# A helical minibinder against a DUF1659 protein

A leucine at the end of a helix is the landmark of this site, and the starting design surrounds it with hydrophobic side chains. The target is a DUF1659 domain-containing protein from Natronincola peptidivorans, possibly a single domain of it, and the binder is a 77-residue helical miniprotein. All structures and binding effects here are computed, not measured.

Target sequence: MPVTKFNESKYASVRFITETDLNGNHKYSTRRVANMKPTATLTAMYNTAASVIGLSKFQAETVVGTEQYQIVES

Starting binder: DNWFLLDFAEVANVLAEIAESDDDASKVFKKFNKAAKDVRKADSPKEVKKRLKKAADKVGKVHKKLGKALRKAAKKV

Predicted complex (target, then binder):
């Protein structure tokens, strides 16, 4: 019996820089910015996240992808 | 600022849909990204709302659903 993924979800989050003090220390806020189909490519995820970031005046430090799924025997 | 914390989930969902399609997604993304430059320059929630409505009109010419999502986001500001 093959082992497969079940209930896969995929989303992109962004760590935004919301403050920078006089010493150069950053404060951050992380937000989920894009829900993607499990079949989405990394390019689709990044392009979607980058476009949403483009609406914001805050700098984005990084985009983080998250994948979740159950491992099941079919 | 409050407008950053607003939920752009519908805009993001439509963008994700476009990015995952076989259609000419790059043309729509170029138009969106150009309009987004104007939105992020706003320095008040009132100006964010105004610029989102303007972006909705411009983007809606190339993608109706994305234009509607932008207008809905403007109403939430």
């Amino acid at each position: 019996m093959p082992v497969t993924k079940f209930n896969e979800s995929k989303y992109a989050s962004v760590r935004f820089i919301t403050e920078t003090d006089l010493n150069g220390n950053h404060k951050y806020s992380t937000r989920r910015v894009a829900n993607m189909k499990p079949t989405a490519t990394l390019t689709a995820m990044y392009n979607t996240a980058a476009s949403v970031i483009g609406l914001s005046k805050f700098q984005a430090e990084t985009v983080v992808g998250t994948e979740q799924y159950q491992i099941v025997e079919s | 600022d409050n407008w950053f914390l607003l939920d752009f989930a519908e805009v993001a969902n439509v963008l994700a849909e476009i990015a995952e399609s076989d259609d000419d997604a790059s043309k729509v993304f170029k138009k969106f990204n150009k309009a987004a430059k104007d939105v992020r320059k706003a320095d008040s929630p009132k100006e964010v709302k105004k610029r989102l409505k303007k972006a909705a009109d411009k983007v809606g010419k190339v993608h109706k659903k994305l234009g509607k999502a932008l207008r809905k986001a403007a109403k939430k500001v």

That leucine is target L55, met by binder F8, F32, A36 and V39. Beside its helix lie a target strand, R31 to N35, and a loop holding M36, K37 and A40. Every change is made in the binder, and each mutant is built from and compared with the reference, the best design so far.

## The binder's first two helices

A9L enlarges a helix 1 alanine that has no steady contact with the target. Predicted affinity is essentially unchanged, and the starting design remains the reference. The leucine only grazes the target strand from R32 to N35, perhaps too lightly to matter.

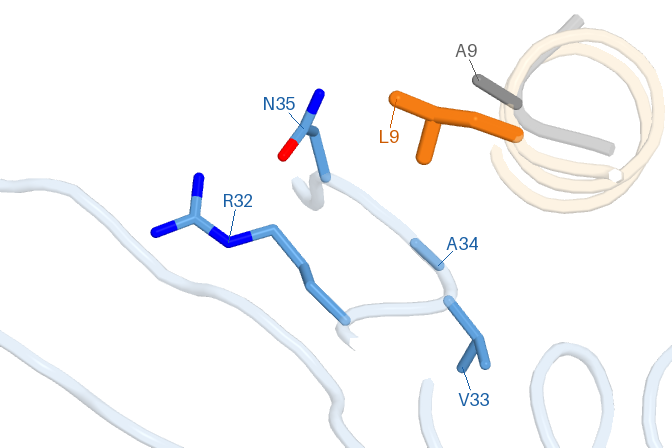
A9L beside target R32 to N35, with the old side chain in gray, the new one in orange and target residues in blue. Dashes in these pictures mark polar contacts in a single prediction; the text goes by what most predictions agree on, which may be fewer bonds.

In helix 2, N33M replaces an asparagine that hydrogen bonds to target S51. The mutant is less likely to bind, by the model. Methionine rests against S51 without the hydrogen bond, and binder F29 loses its contact with target T48. An exposed serine hydroxyl probably favors a polar partner.

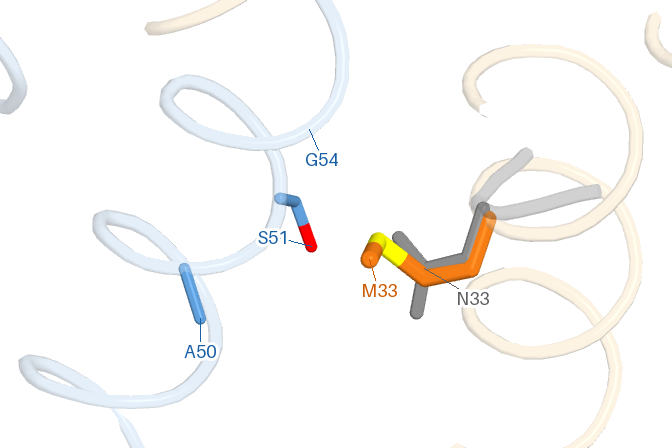
N33M near target A50, S51 and G54.

E20R and F32K come together. Binder E20 lies against target M36, K37 and A40 and hydrogen bonds to the K37 backbone, while binder F32 covers target S51 and L55. The pair is expected to reduce affinity sharply, and the model cannot place the binder reliably. A positive charge beside a lysine could be responsible, as could a charge against a leucine.

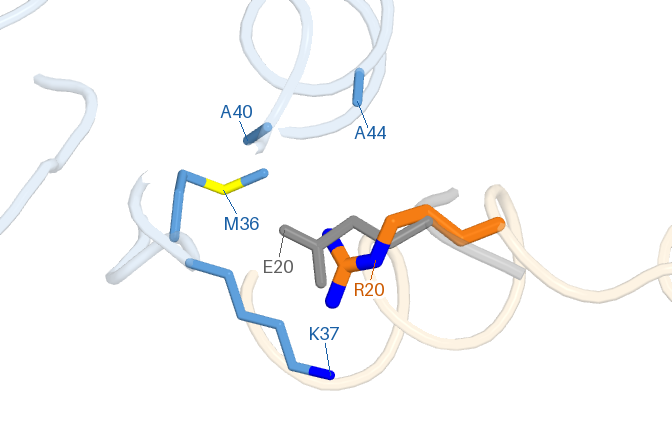
E20R with target M36, K37, A40 and A44.

The next mutant combines F4Y, L15N and F32Q. Binder F4, in the N-terminal loop, leans on target S56; L15 brushes target T48, S51 and V52; and F32 covers target S51 and L55. By the model, binding becomes far less likely. No dependable pose emerges. Putting amides at two hydrophobic positions facing the target helix is a plausible cause, though no change is isolated.

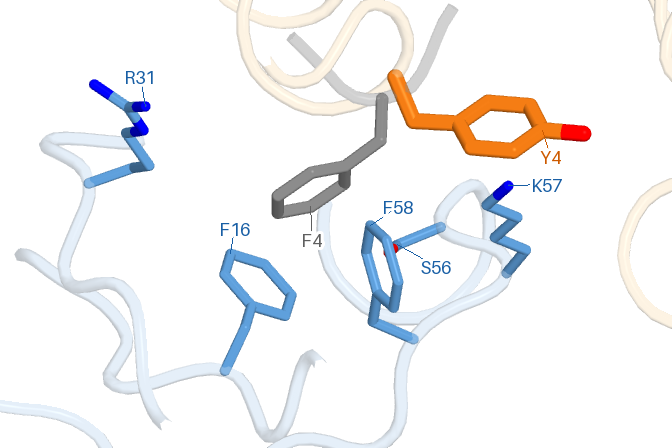
F4Y among target F16, R31, S56, K57 and F58.

## The ends of helix 1

L5S shrinks a leucine near the start of helix 1 that only skims target R31. This change is expected to enhance affinity, and the mutant becomes the reference. Serine skims R31 too, but its neighbors shift: binder W3 now meets target F16, S56 and F58, while binder F4 leaves S56. The small polar residue may let the N-terminus settle with its tryptophan against the target's aromatic rings.

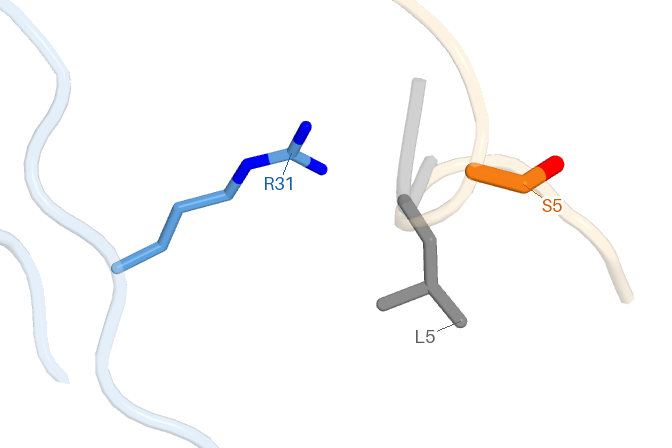
L5S next to target R31.

F8M, E20Q and K37A alter a phenylalanine on target L55, the glutamate on the target's M36 loop, and a helix 2 lysine that grazes target G54. The model rates this mutant much less likely to bind. M8 keeps L55, Q20 keeps the backbone hydrogen bond, and A37 has no steady contact. Elsewhere, binder D1 loses a salt bridge to target K57, W3 leaves target S56, and binder R40 moves its hydrogen bond from the target's G54 backbone to that of S56. These scattered shifts may add up.

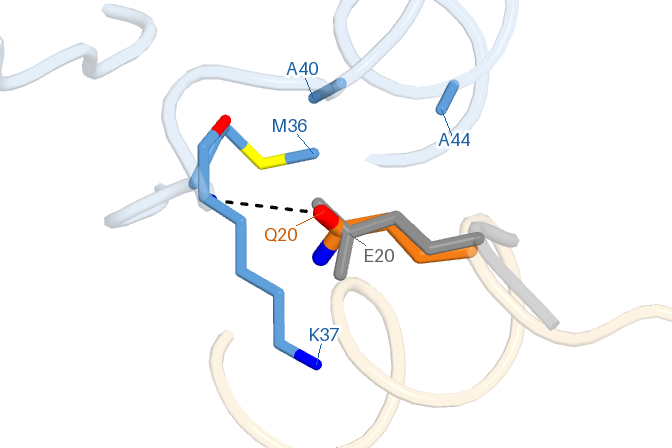
E20Q with target M36, K37, A40 and A44.

E20Q now appears alone, removing the charge from the glutamate against target M36, K37 and A40. It is expected to reduce affinity. Glutamine keeps all those contacts and the backbone hydrogen bond, so contacts do not explain the result. Lost attraction to target K37 may matter in this version of the binder.

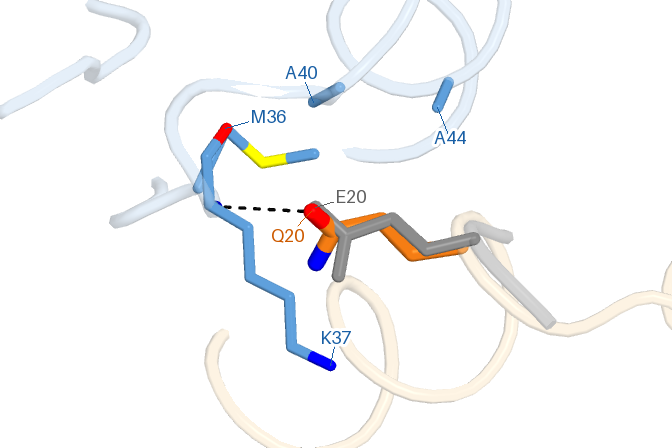
E20Q beside target M36, K37, A40 and A44.

## Around target G54 and L55

V11I lengthens a helix 1 valine with no steady target contact. Binding is less likely, by the model. Isoleucine reaches target L55 and binder F8 gains target V52, but the salt bridge from binder D1 to target K57 disappears, as does a contact between binder F4 and target S29. The gain in the center may come at the N-terminus's expense.

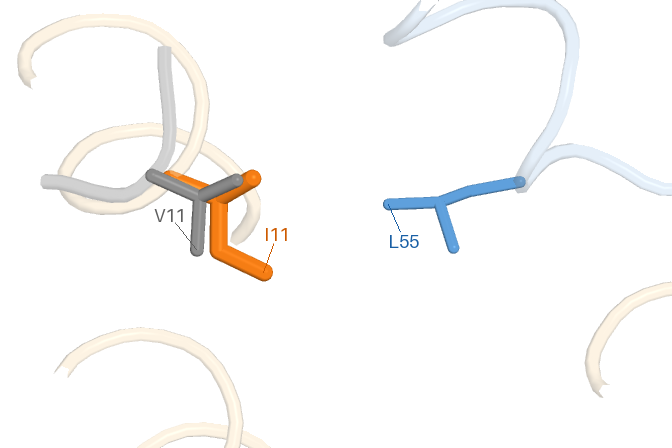
V11I next to target L55.

F8T and K37E replace the ring resting on target L55 and reverse the charge of the binder lysine near target G54. The model sees about the same likelihood of binding, so the reference stays. T8 only brushes target V52 and L55, and E37 grazes G54 as the lysine did. Unless the changes offset each other, neither original side chain seems essential.

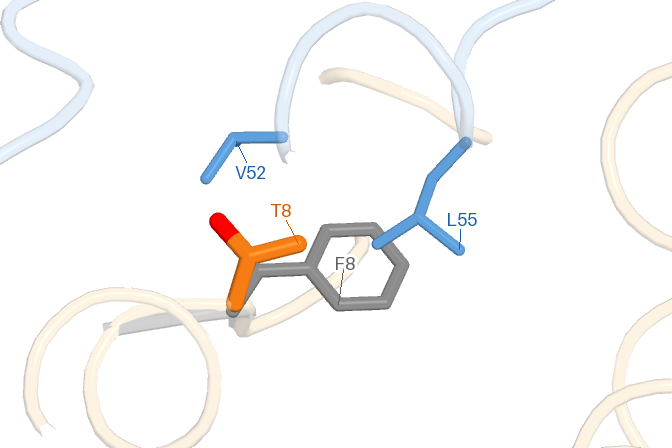
F8T near target V52 and L55.

L6T is paired with L52Y. Binder L6 forms a backbone hydrogen bond with target R31, and binder L52, in helix 3, lies just within reach of target L55. Together they are expected to reduce affinity. Y52 gains nothing, T6 has no steady contact, and binder F4 loses target T18, S29 and F58. Threonine may unsettle the start of helix 1, or tyrosine may crowd the binder's core.

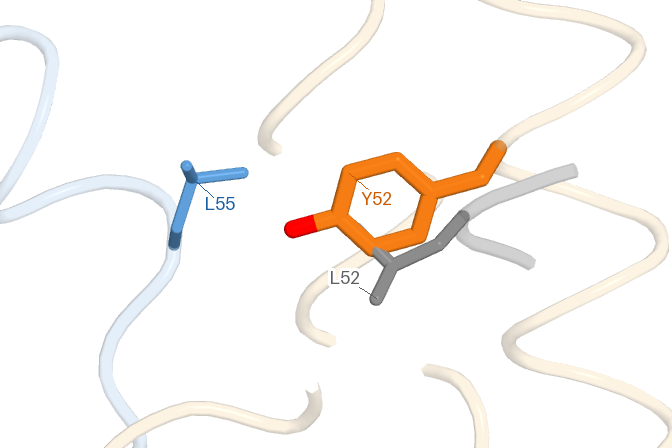
L52Y near target L55.

A36Y and K37L change neighbors in helix 2: an alanine that sits against target G54 and L55, and the lysine that grazes G54. A large drop in affinity is predicted. The model finds no trustworthy placement for this mutant. Alanine lets helices approach closely, so there is probably no room for a tyrosine, although the leucine may contribute.

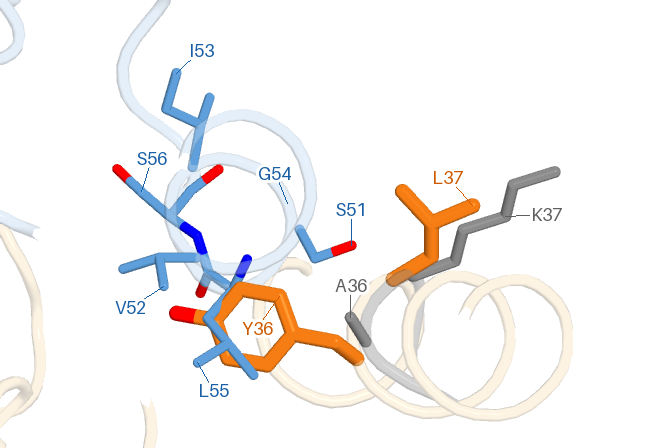
A36Y and K37L laid onto the earlier design's pose, with target S51 to S56.

## Helix 1 along the target's strand and loop

A12G, S21T and K53R come as a set. Binder A12 lightly touches target V33, A34, T48 and V52, while S21 and K53 have no steady target contacts. This mutant is more likely to bind, by the model, and all three changes enter the reference. G12 keeps the same light contacts, T21 brushes target K37, and R53 stays clear. Binder N13 now lies against target N35 and hydrogen bonds to its backbone, and binder R40 settles onto target G54. Glycine may let helix 1 approach the strand, but the credit cannot be divided.

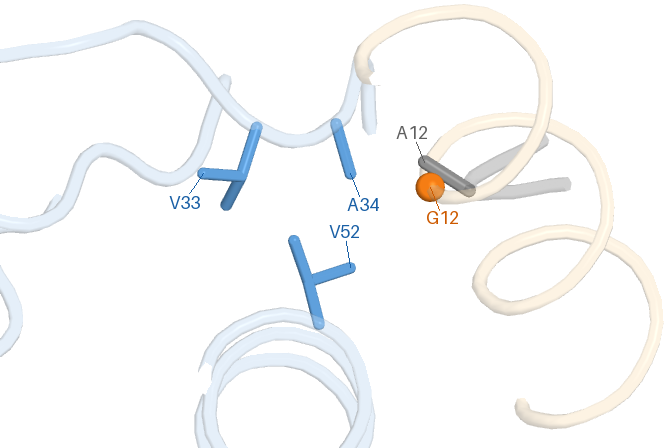
A12G with target V33, A34 and V52.

F4Y and N13T change the loop phenylalanine on target S56 and the asparagine bonded to target N35. Expected affinity hardly moves, and neither change is kept. Y4 lies against target R31 and hydrogen bonds to it, while T13 preserves the N35 contacts. Binder E20 loses target M36 and its bond to the K37 backbone, so gains and losses may cancel.

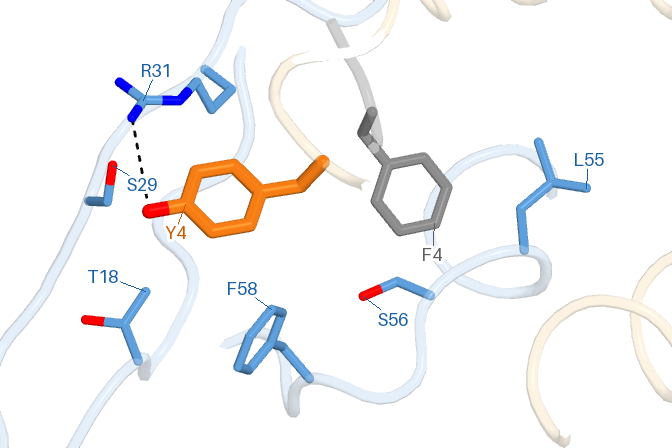
F4Y among target T18, S29, R31, L55, S56 and F58.

G12W and E20Y put large rings in place of the glycine near target V33, A34, T48 and V52 and the glutamate on the M36 loop. By the model, the mutant is far less likely to bind. Its pose is too uncertain to read contacts from. Tryptophan could wedge helix 1 away from the target, though the tyrosine may also fit poorly.

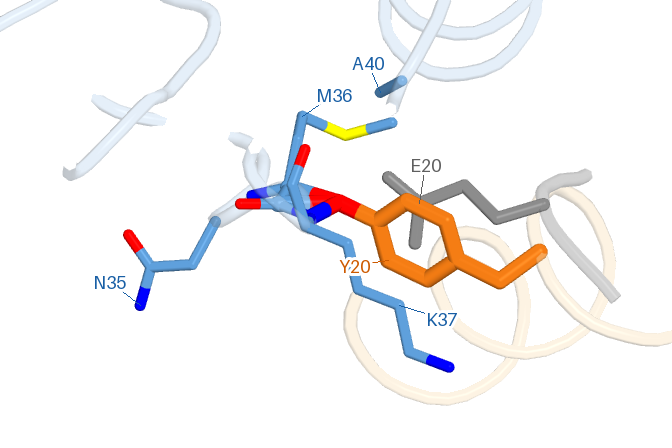
E20Y with target N35, M36, K37 and A40.

E20Y is then combined with N13K, changing the residues that hydrogen bond to the target backbone at K37 and N35, respectively. This pair is expected to reduce affinity greatly. K13 has no steady contact, and Y20 covers target M36, K37 and A40 without the hydrogen bond. Binder A19 also loses target A44, and F29 loses target T48. Removing both polar anchors probably loosens the neighboring surfaces.

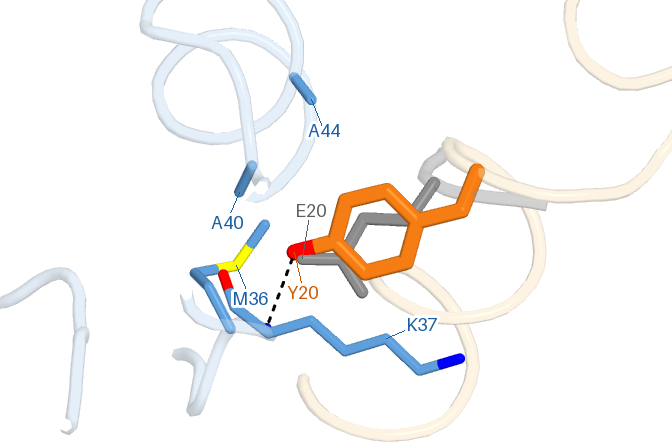
E20Y against target M36, K37, A40 and A44.

## Between target V52 and the M36 loop

N2D, F8L and E20K replace a loop asparagine that grazes target R31, the phenylalanine now on target V52, and the glutamate beside target K37. The model makes this mutant less likely to bind. D2 has no steady contact, L8 meets target V52 and L55, and K20 puts a positive charge close to target K37. Repulsion between the lysines is the likeliest cost.

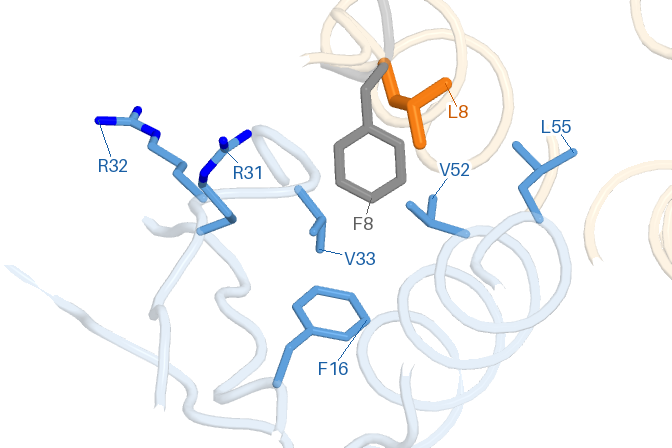
F8L among target F16, R31, R32, V33, V52 and L55.

A9L and E20Q are now combined. In the reference, binder A9 just brushes target V33, and E20 holds target M36, K37 and A40. The combination is expected to enhance affinity and becomes the reference. L9 lies firmly along target R32, V33 and A34, while Q20 keeps M36, K37 and the backbone hydrogen bond but lets go of A40. Neither change helped alone in earlier references. The intervening changes may have brought the strand within the leucine's reach, or the pair may work together.

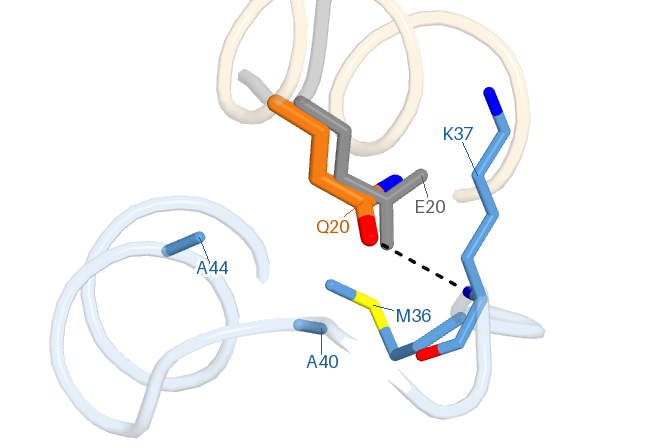
E20Q near target M36, K37, A40 and A44.

F8M and V11I alter the phenylalanine on target V52 and L55 and the valine that now grazes L55. The mutant is about as likely to bind, by the model, and the reference stands. M8 reaches target F16, V33 and V52, while I11 takes over the contact with L55. The hydrophobic contacts seem to be redistributed without net gain.

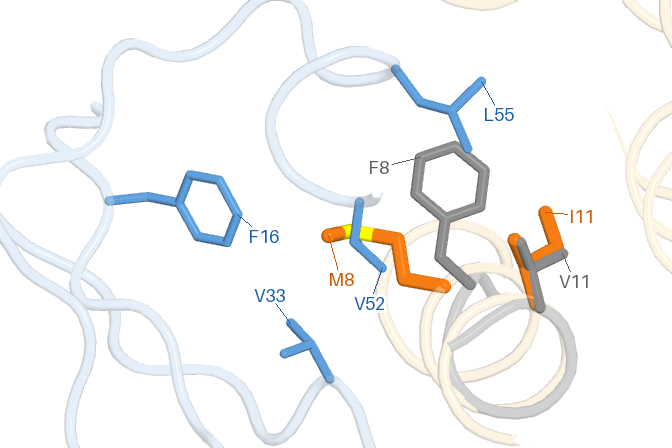
F8M and V11I with target F16, V33, V52 and L55.

## The whole interface

The best design overall is the mutant that combines A9L and E20Q with the earlier L5S, A12G, S21T and K53R. By the model, it is far more likely to bind than the starting design, and its interface is predicted with confidence.

Final binder: DNWFSLDFLEVGNVLAEIAQTDDDASKVFKKFNKAAKDVRKADSPKEVKKRLRKAADKVGKVHKKLGKALRKAAKKV

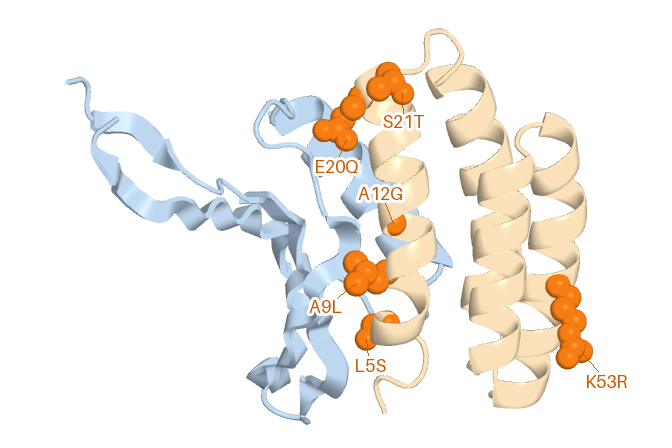
The final complex, with the target in pale blue, the binder in pale orange and side chains that differ from the start as orange spheres.

## What this target wants

The predictions favor a hydrophobic cradle for target L55, formed by binder F8, F32, A36, V39 and L70, with F29 against target N47, T48 and S51. Position 8 appears flexible. Charged or polar residues at binder position 32, and bulk at 12 or 36, look best avoided, although each was tested only alongside other changes.

Around this center, the predictions favor hydrogen bonds from binder N33 to target S51, and from binder N13, Q20 and R40 to the target backbone at N35, K37 and G54. Threonine appears acceptable at 13, whereas methionine at 33 is disfavored. Position 20 suits glutamate or glutamine, depending on the rest of the binder. Every mutant with lysine, arginine or tyrosine there has lower predicted affinity.

Along helix 1, the favored pattern is serine at 5, leucine at 9 against target R32 to A34, and small residues at 12, 16 and 19, with binder F4 resting on target K57 and F58. An added contact is not enough to improve the prediction if it displaces others, so each change needs judging in the binder that will carry it.